The target is a Barstar family protein from Streptomyces.

Target sequence: MAALVESARASSVPLHVLDLSGVTDKSAFLTACARALDFPSWFGHNWDALADSLSDLAPGTVVVVSGWRAYAEARPGEWETAREILAEAVPLTALLTLE

Starting minibinder sequence: QDKKIKRLKRLIRILEKSLVAYIRMLAAAIAAAEADGSEDTYTAINLILNAIIAAQNKIRRFRRKLRKARKKKGKGGGHHKKHKKD

Folding the sequences together gives this model.
Amino acid sequence: MAALVESARASSVPLHVLDLSGVTDKSAFLTACARALDFPSWFGHNWDALADSLSDLAPGTVVVVSGWRAYAEARPGEWETAREILAEAVPLTALLTLE
Amino acid sequence: QDKKIKRLKRLIRILEKSLVAYIRMLAAAIAAAEADGSEDTYTAINLILNAIIAAQNKIRRFRRKLRKARKKKGKGGGHHKKHKKD
């Protein structure tokens, strides 16, 4: 993680860590996104609002997604939706860690 | 359909800029690995390569969508309709 953060800093690439430790449902996931990515206070906590908010991120933003296994195991259908939204967002690249 | 084409071109340009940035990240991460060689530096290289691959895959997908949108727009033109109408 440290080397990834430093290489993003050195290259002026915006980088956010989306830490999903303890997150096992949609509400907690959307809250974690809003905090990690600095969504405004009027962020609607739903999938469409997530997709819209992600589209506003700076081009090339990297989002490192960690601790996602618990969510994937607890709510695999919800996790599938979340992962697809992250993967399809254009201005960013979501990177899933094993950790 | 012209709005769809314009949107796809814009999305592709955004992705191309992202790819350039990720290649710069990769160069920085390789330099760090040469100096340090830790598992953390190799993990970073692998993640950045995944970002590059993801961006390339999106570009390829959007280029396919752009070609399809152009075929629909030019369908009445006949040049892209290489189909035997007998």
């Amino acid at each position: 993680m440290a080397a990834l953060v430093e290489s993003a800093r050195a290259s002026s690439v915006p980088l956010h860590v989306l830490d999903l430790s303890g997150v096992t449902d949609k509400s907690a996931f959307l809250t974690a996104c809003a905090r990690a990515l600095d969504f405004p206070s009027w962020f609607g906590h739903n999938w469409d609002a997530l997709a819209d908010s992600l589209s506003d991120l700076a081009p090339g933003t990297v989002v490192v997604v960690s601790g996602w296994r618990a969510y994937a195991e607890a709510r695999p259908g919800e996790w599938e939706t979340a992962r697809e939204i992250l993967a399809e967002a254009v201005p960013l690249t979501a990177l899933l860690t094993l950790e | 359909q012209d709005k769809k084409i314009k949107r796809l071109k814009r999305l592709i340009r955004i992705l191309e800029k992202s790819l350039v940035a990720y290649i710069r990240m990769l160069a920085a991460a390789i330099a760090a690995a040469e100096a340090d060689g830790s598992e953390d530096t190799y993990t970073a290289i692998n993640l950045i390569l995944n970002a590059i691959i993801a961006a390339q895959n999106k570009i390829r997908r959007f280029r396919r969508k752009l070609r399809k949108a152009r075929k629909k727009k030019g369908k009445g033109g006949g040049h892209h309709k290489k189909h035997k109408k007998d």

All structures and binding effects here are computed, and only experiments could confirm them.

The first variant puts glutamate in place of the binder's Ile14 and isoleucine in place of Met25. Predicted affinity falls sharply, so the starting design remains the incumbent, the best so far. Glu14 gives up contact with target Pro59 and Val90, probably poor partners for a charge. Ile25 still meets target Ser7, Ala8 and Val13, but its backbone loses a hydrogen bond to Ser11. Either mutation could be responsible.

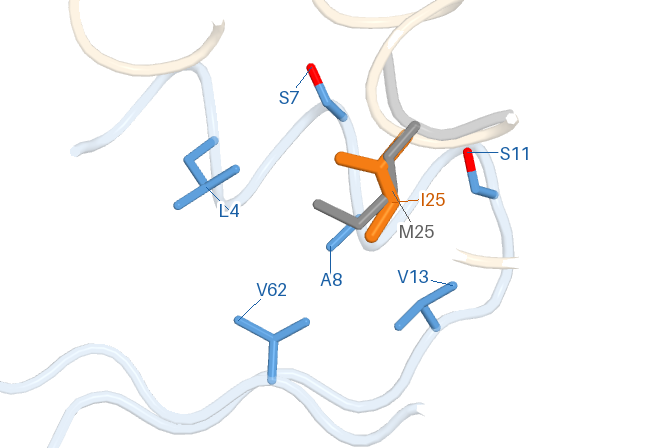
Isoleucine (new, orange) in place of Met25 (old, gray), with target residues in blue, including Ser7, Ala8 and Val13. In every panel, a dashed line is a polar contact in that particular model; the text counts only contacts that most of the models share.

Phenylalanine in place of Leu47 is disfavored by the calculation. Both side chains lie against target Leu4 and Leu95, but binder Ala51 now loses Leu95, suggesting that the ring disturbs neighboring packing.

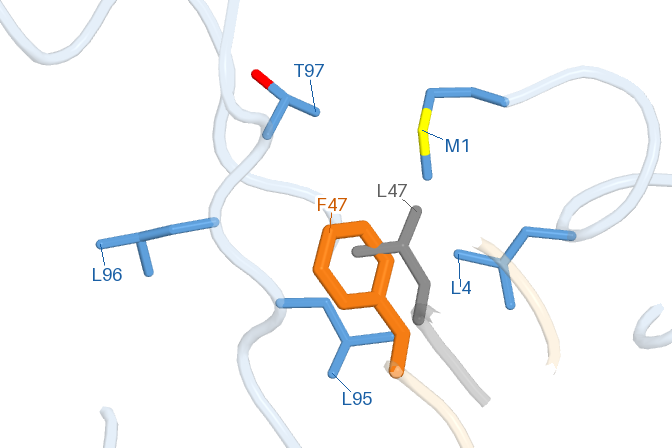
Phenylalanine in place of Leu47, near target Leu4 and Leu95.

Threonine in place of Leu15, with lysine in place of Arg24, is predicted to destabilize the complex. The shorter, more polar threonine no longer holds target Val90. Lysine only grazes target Ser11, with which arginine formed hydrogen bonds. Both losses may contribute.

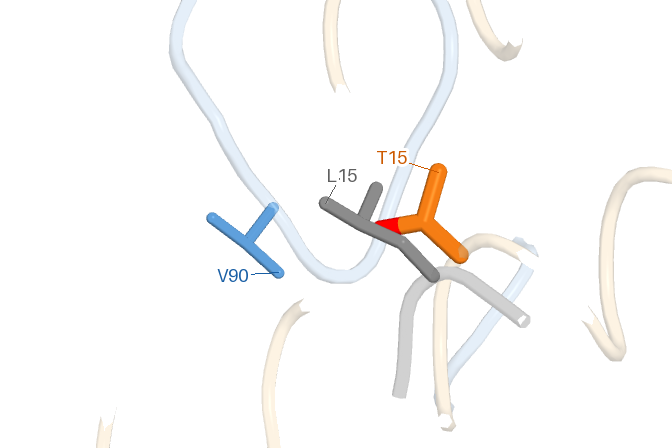
Threonine in place of binder Leu15, with target Val90.

With isoleucine in place of Ala29 and tyrosine in place of Arg61, predicted affinity is about level, and the incumbent stays. Ile29 reaches target Ala3, Leu4 and Ser7, where alanine only brushed Ser7. However, Arg61's salt bridge to target Glu88 disappears, as do hydrogen bonds from binder Ser18 and Met25. Gains and losses may cancel.

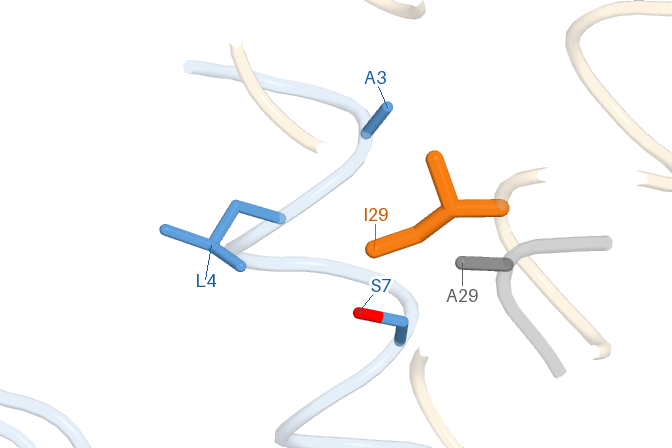
Isoleucine in place of Ala29, beside target Ala3, Leu4 and Ser7.

Leucine in place of Ala51, with asparagine in place of Arg61, is neither favored nor disfavored by the calculation and is not kept. Leu51 retains target Thr93 and trades Leu95 for Val62, while Asn61 loses the bridge to target Glu88. Either added nonpolar bulk offsets that loss, or neither change matters much.

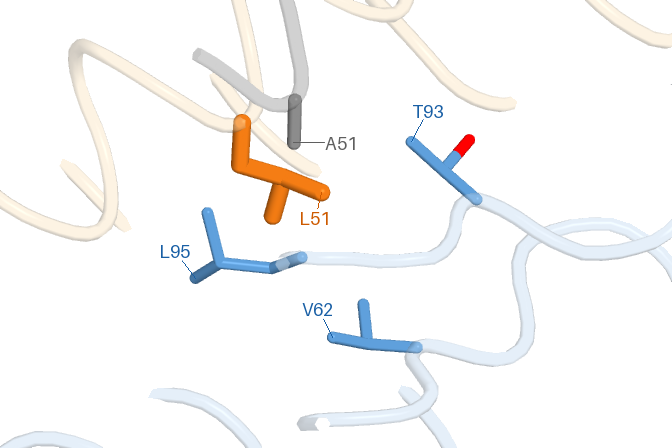
Leucine in place of Ala51, with target Val62, Thr93 and Leu95.

Phenylalanine in place of Met25 is predicted to stabilize the complex, and this variant becomes the incumbent. The ring keeps methionine's contacts with target Ser7, Ala8 and Val13 and adds Leu4 and Val62. Fuller coverage of this largely nonpolar patch apparently outweighs the lost backbone hydrogen bond to target Ser11. Binder Tyr22 also switches hydrogen-bond partners along the target backbone, from Gly60 to Thr61 and Thr93.

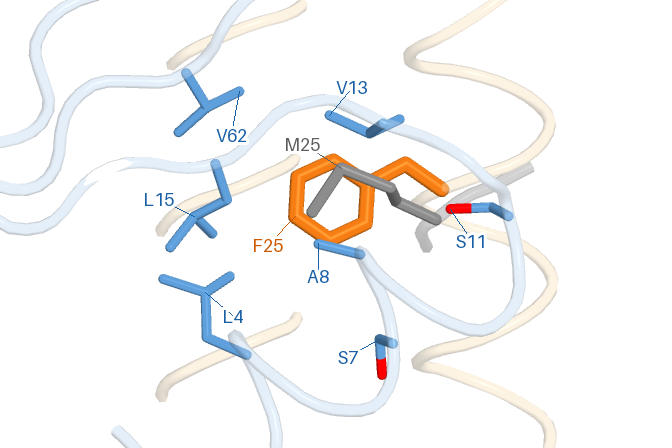
Phenylalanine in place of Met25, among target Leu4, Ser7, Ala8, Val13 and Val62.

Methionine in place of Leu15 and leucine in place of Asp40 make the design far less likely to bind, by the model. Met15 scarcely reaches target Val90, on which the original leucine rested. The Leu40 side chain cannot reproduce aspartate's hydrogen bonds to the backbone of target Met1 and Ala3. A carboxylate suits the exposed amides at the start of a helix, so an anchor may be lost, though its share of the effect is unknown.

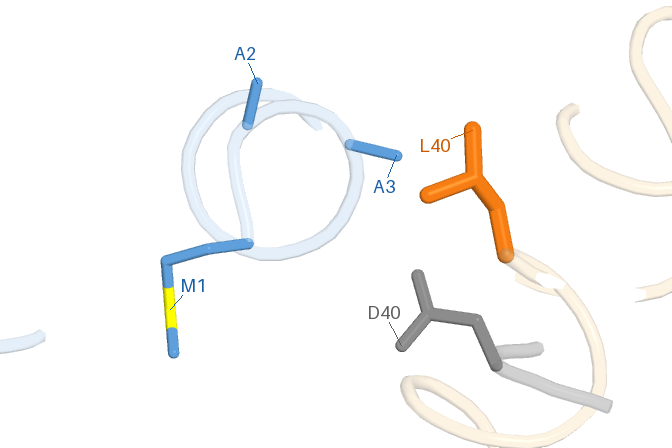
Leucine in place of Asp40, near target Met1, Ala2 and Ala3.

Isoleucine in place of Tyr22 is predicted to diminish binding. Tyrosine lies against target Gly60, Val62 and Thr93 and hydrogen-bonds to Thr61 and Thr93. Isoleucine retains only the packing against Thr93, suggesting that this site rewards the ring's reach and its hydroxyl.

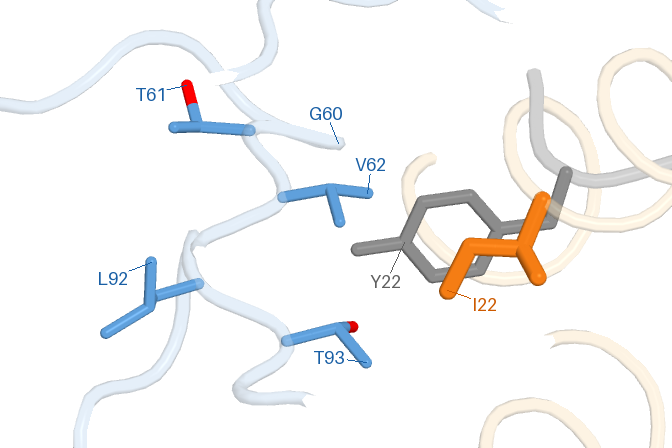
Isoleucine in place of Tyr22, with target Gly60, Thr61, Val62 and Thr93.

Tyrosine in place of Phe25, with arginine in place of Ala29, is strongly disfavored by the calculation. Tyr25 touches target Ser11 and Val13 but leaves Leu4, Ser7, Ala8 and Val62, and Arg29 loses alanine's faint contact with Ser7. The cost of burying a hydroxyl, a bulky charge, or both may push the ring off its patch.

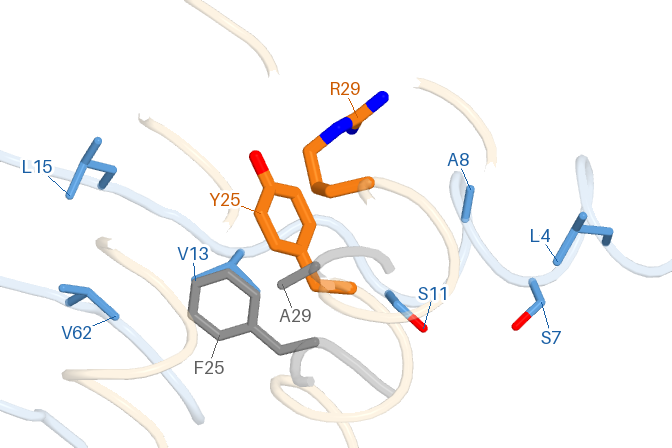
Tyrosine in place of Phe25 and arginine in place of Ala29, with target Leu4, Ser7, Ser11 and Val13.

With methionine in place of Lys58, predicted affinity falls steeply. Lysine donates hydrogen bonds to the backbone of target Ala87 and Ala89, at the end of a helix where free carbonyls welcome a positive charge. Methionine has similar length but cannot make these bonds, and the variant has no reliably predicted placement. The charged tip therefore appears to be an anchor.

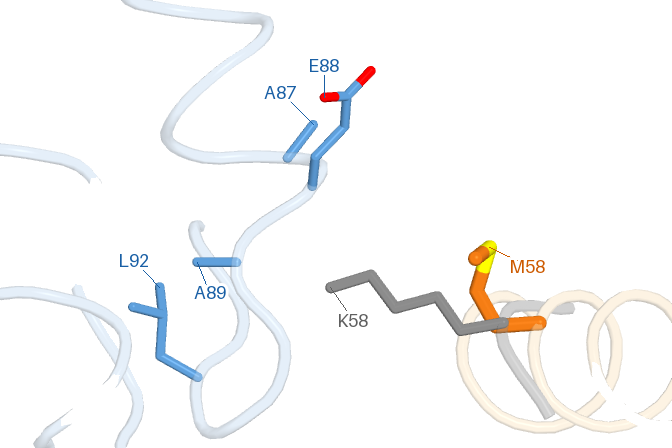
Methionine in place of Lys58, overlaid on the incumbent's pose near target Ala87, Glu88, Ala89 and Leu92.

Histidine in place of Ala21 and arginine in place of Tyr22 are together predicted to destabilize the complex. Where alanine only skimmed target Val13, His21 touches Gly60 and bonds to the Pro59 backbone. Arg22 bonds to target Leu92 and Thr93 but lacks tyrosine's packing against Gly60 and Val62, and binder Ser18 and Lys58 also lose hydrogen bonds. The new polar contacts seem insufficient compensation.

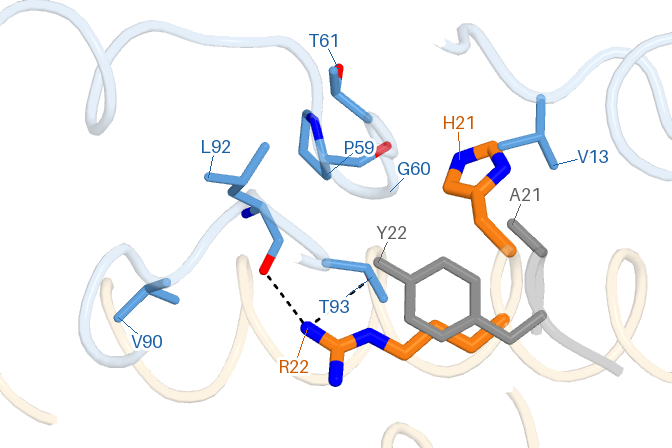
Histidine in place of Ala21 and arginine in place of Tyr22, with target Pro59, Gly60, Leu92 and Thr93.

A variant with glycine in place of Ser18 and aspartate in place of Phe25 is much less likely to bind, by the model. Glycine drops serine's hydrogen bond to the target Gly60 backbone and may loosen the helix. Aspartate, presumably ill suited to the nonpolar patch, keeps only target Val13. The binder shifts, and its Asp40 loses its hydrogen bonds.

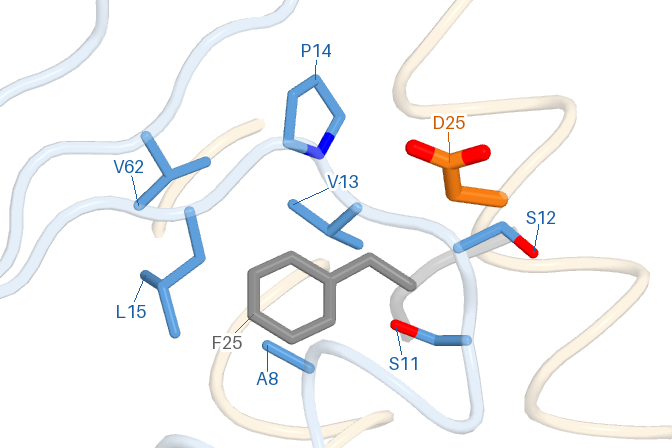
Aspartate in place of Phe25, with target Ala8, Val13 and Val62.

Leucine in place of Lys17 leaves predicted affinity about the same and is not adopted. Both residues rest against target Pro59, so the charge seems unimportant here.

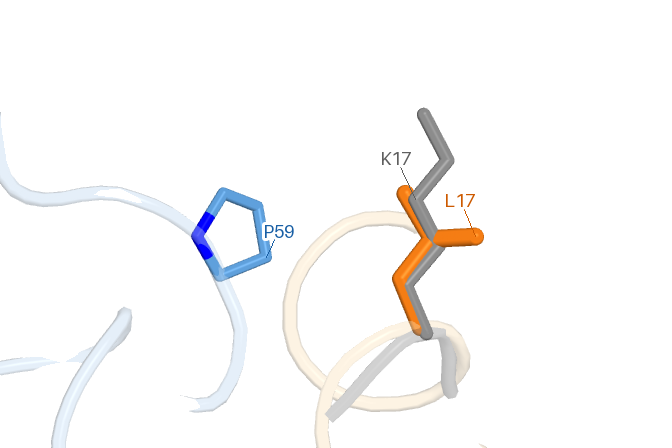
Leucine in place of Lys17, beside target Pro59.

Isoleucine in place of Ala51, with asparagine in place of Asp86, is predicted to boost binding, and both mutations join the incumbent. Alanine touched target Thr93, whereas isoleucine meets the nonpolar Val62 and Leu95. Binder Tyr22 and Phe25 gain target Val13 and Leu15, respectively, although binder Ile14 loses Pro59 and Pro91. Binder residue 86 has no lasting contact in either form, so Ile51 is the likelier cause, though it is not tested alone.

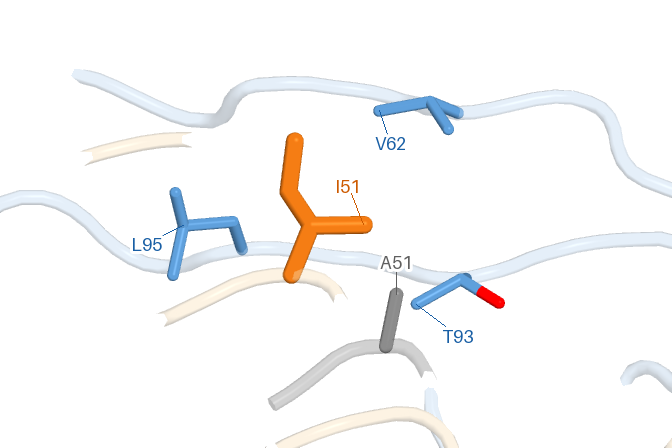
Isoleucine in place of Ala51, with target Val62, Thr93 and Leu95.

Glutamine in place of Lys17 makes little difference to the calculation, and the incumbent stands. Lysine has no persistent target contact in this design, and glutamine adds none.

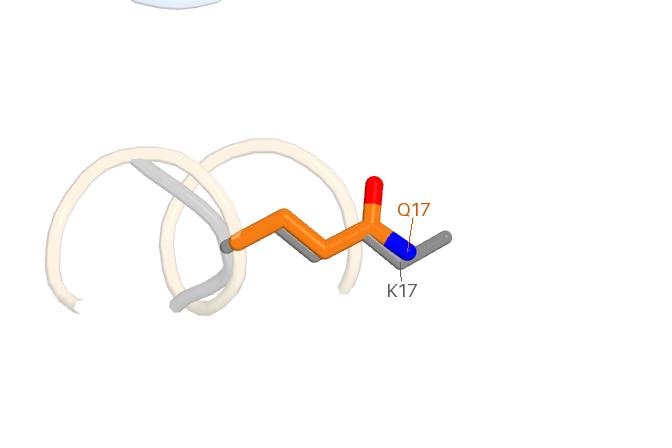
Glutamine in place of Lys17, with no target residue close enough to show.

With arginine in place of Lys84 and tryptophan in place of Lys85, predicted affinity holds steady, and neither is retained. These positions in the binder's tail form no stable contact before or after, which probably explains the indifference.

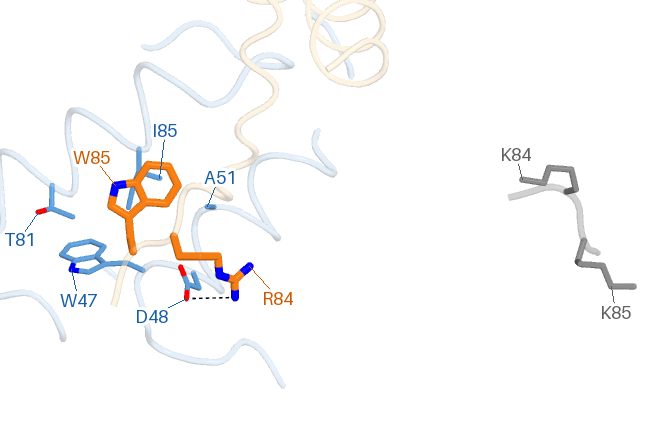
Arginine in place of Lys84 and tryptophan in place of Lys85, with the incumbent overlaid on the new pose and target Trp47, Asp48 and Ile85 shown.

Glutamate in place of Ala44 and histidine in place of Leu47 are predicted to diminish binding greatly. Ala44 sat against target Ala3 and Leu4, and Leu47 against Leu4 and Leu95, but the variant cannot be placed with confidence. Polar groups probably suit this greasy surface poorly, although the two effects cannot be separated.

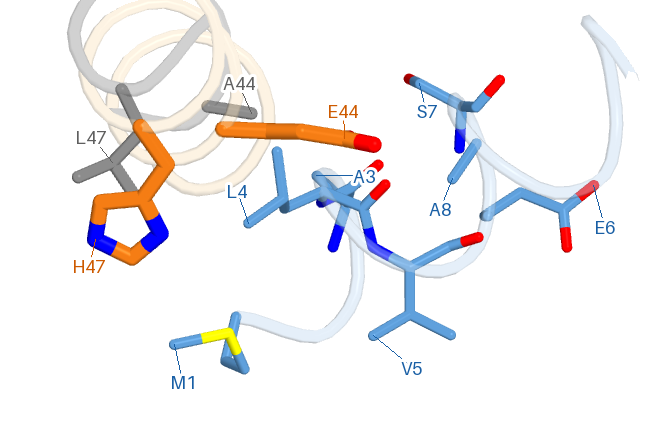
Glutamate in place of Ala44 and histidine in place of Leu47, overlaid on the incumbent's pose near target Ala3 and Leu4.

Lysine in place of Ala29, with tyrosine in place of Ile51, is heavily disfavored by the calculation. No dependable arrangement emerges, so there are no new contacts to explain the result. Tyrosine may be too large for isoleucine's space against target Val62 and Leu95, or lysine may fit badly near target Ser7.

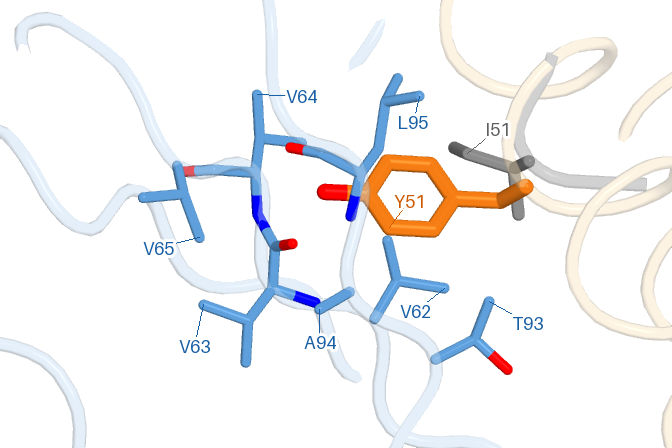
Tyrosine in place of Ile51, overlaid on the incumbent's pose near target Val62, Thr93 and Leu95.

The best design overall carries phenylalanine in place of Met25, isoleucine in place of Ala51 and asparagine in place of Asp86. Its predicted affinity exceeds that of the start, and its interface is modelled with confidence.

Final sequence: QDKKIKRLKRLIRILEKSLVAYIRFLAAAIAAAEADGSEDTYTAINLILNIIIAAQNKIRRFRRKLRKARKKKGKGGGHHKKHKKN

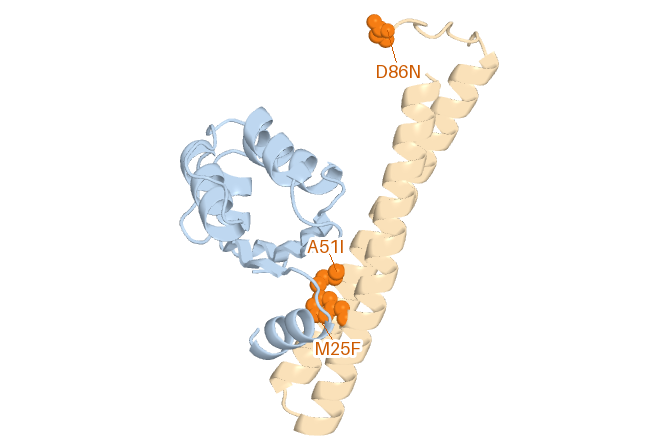
The final complex, with the target pale blue, the binder pale orange and the mutated side chains as orange spheres.

Against this target, the predictions favor a nonpolar core supported by hydrogen bonds to the target's backbone. The binder's core needs phenylalanine at 25 for target Leu4, Ala8 and Val13, tyrosine at 22 for Gly60, Val62 and Thr93, and probably isoleucine at 51 for Val62 and Leu95. Leucine is preferred to phenylalanine at 47, and Lys58 is the clearest polar anchor. Paired mutations suggest, less firmly, keeping binder Ser18, Asp40 and Ala44, along with Ile14 and Leu15 against target Val90.

Binder positions 17, 84 and 85 appear tolerant, and the Arg61 salt bridge may be expendable when packing is added elsewhere. The predictions argue against removing the ring at 22 or the charged tip at 58 and, on paired evidence, against polar groups at 25, 44 and 47, long positive side chains at 29, and a bulky ring at 51.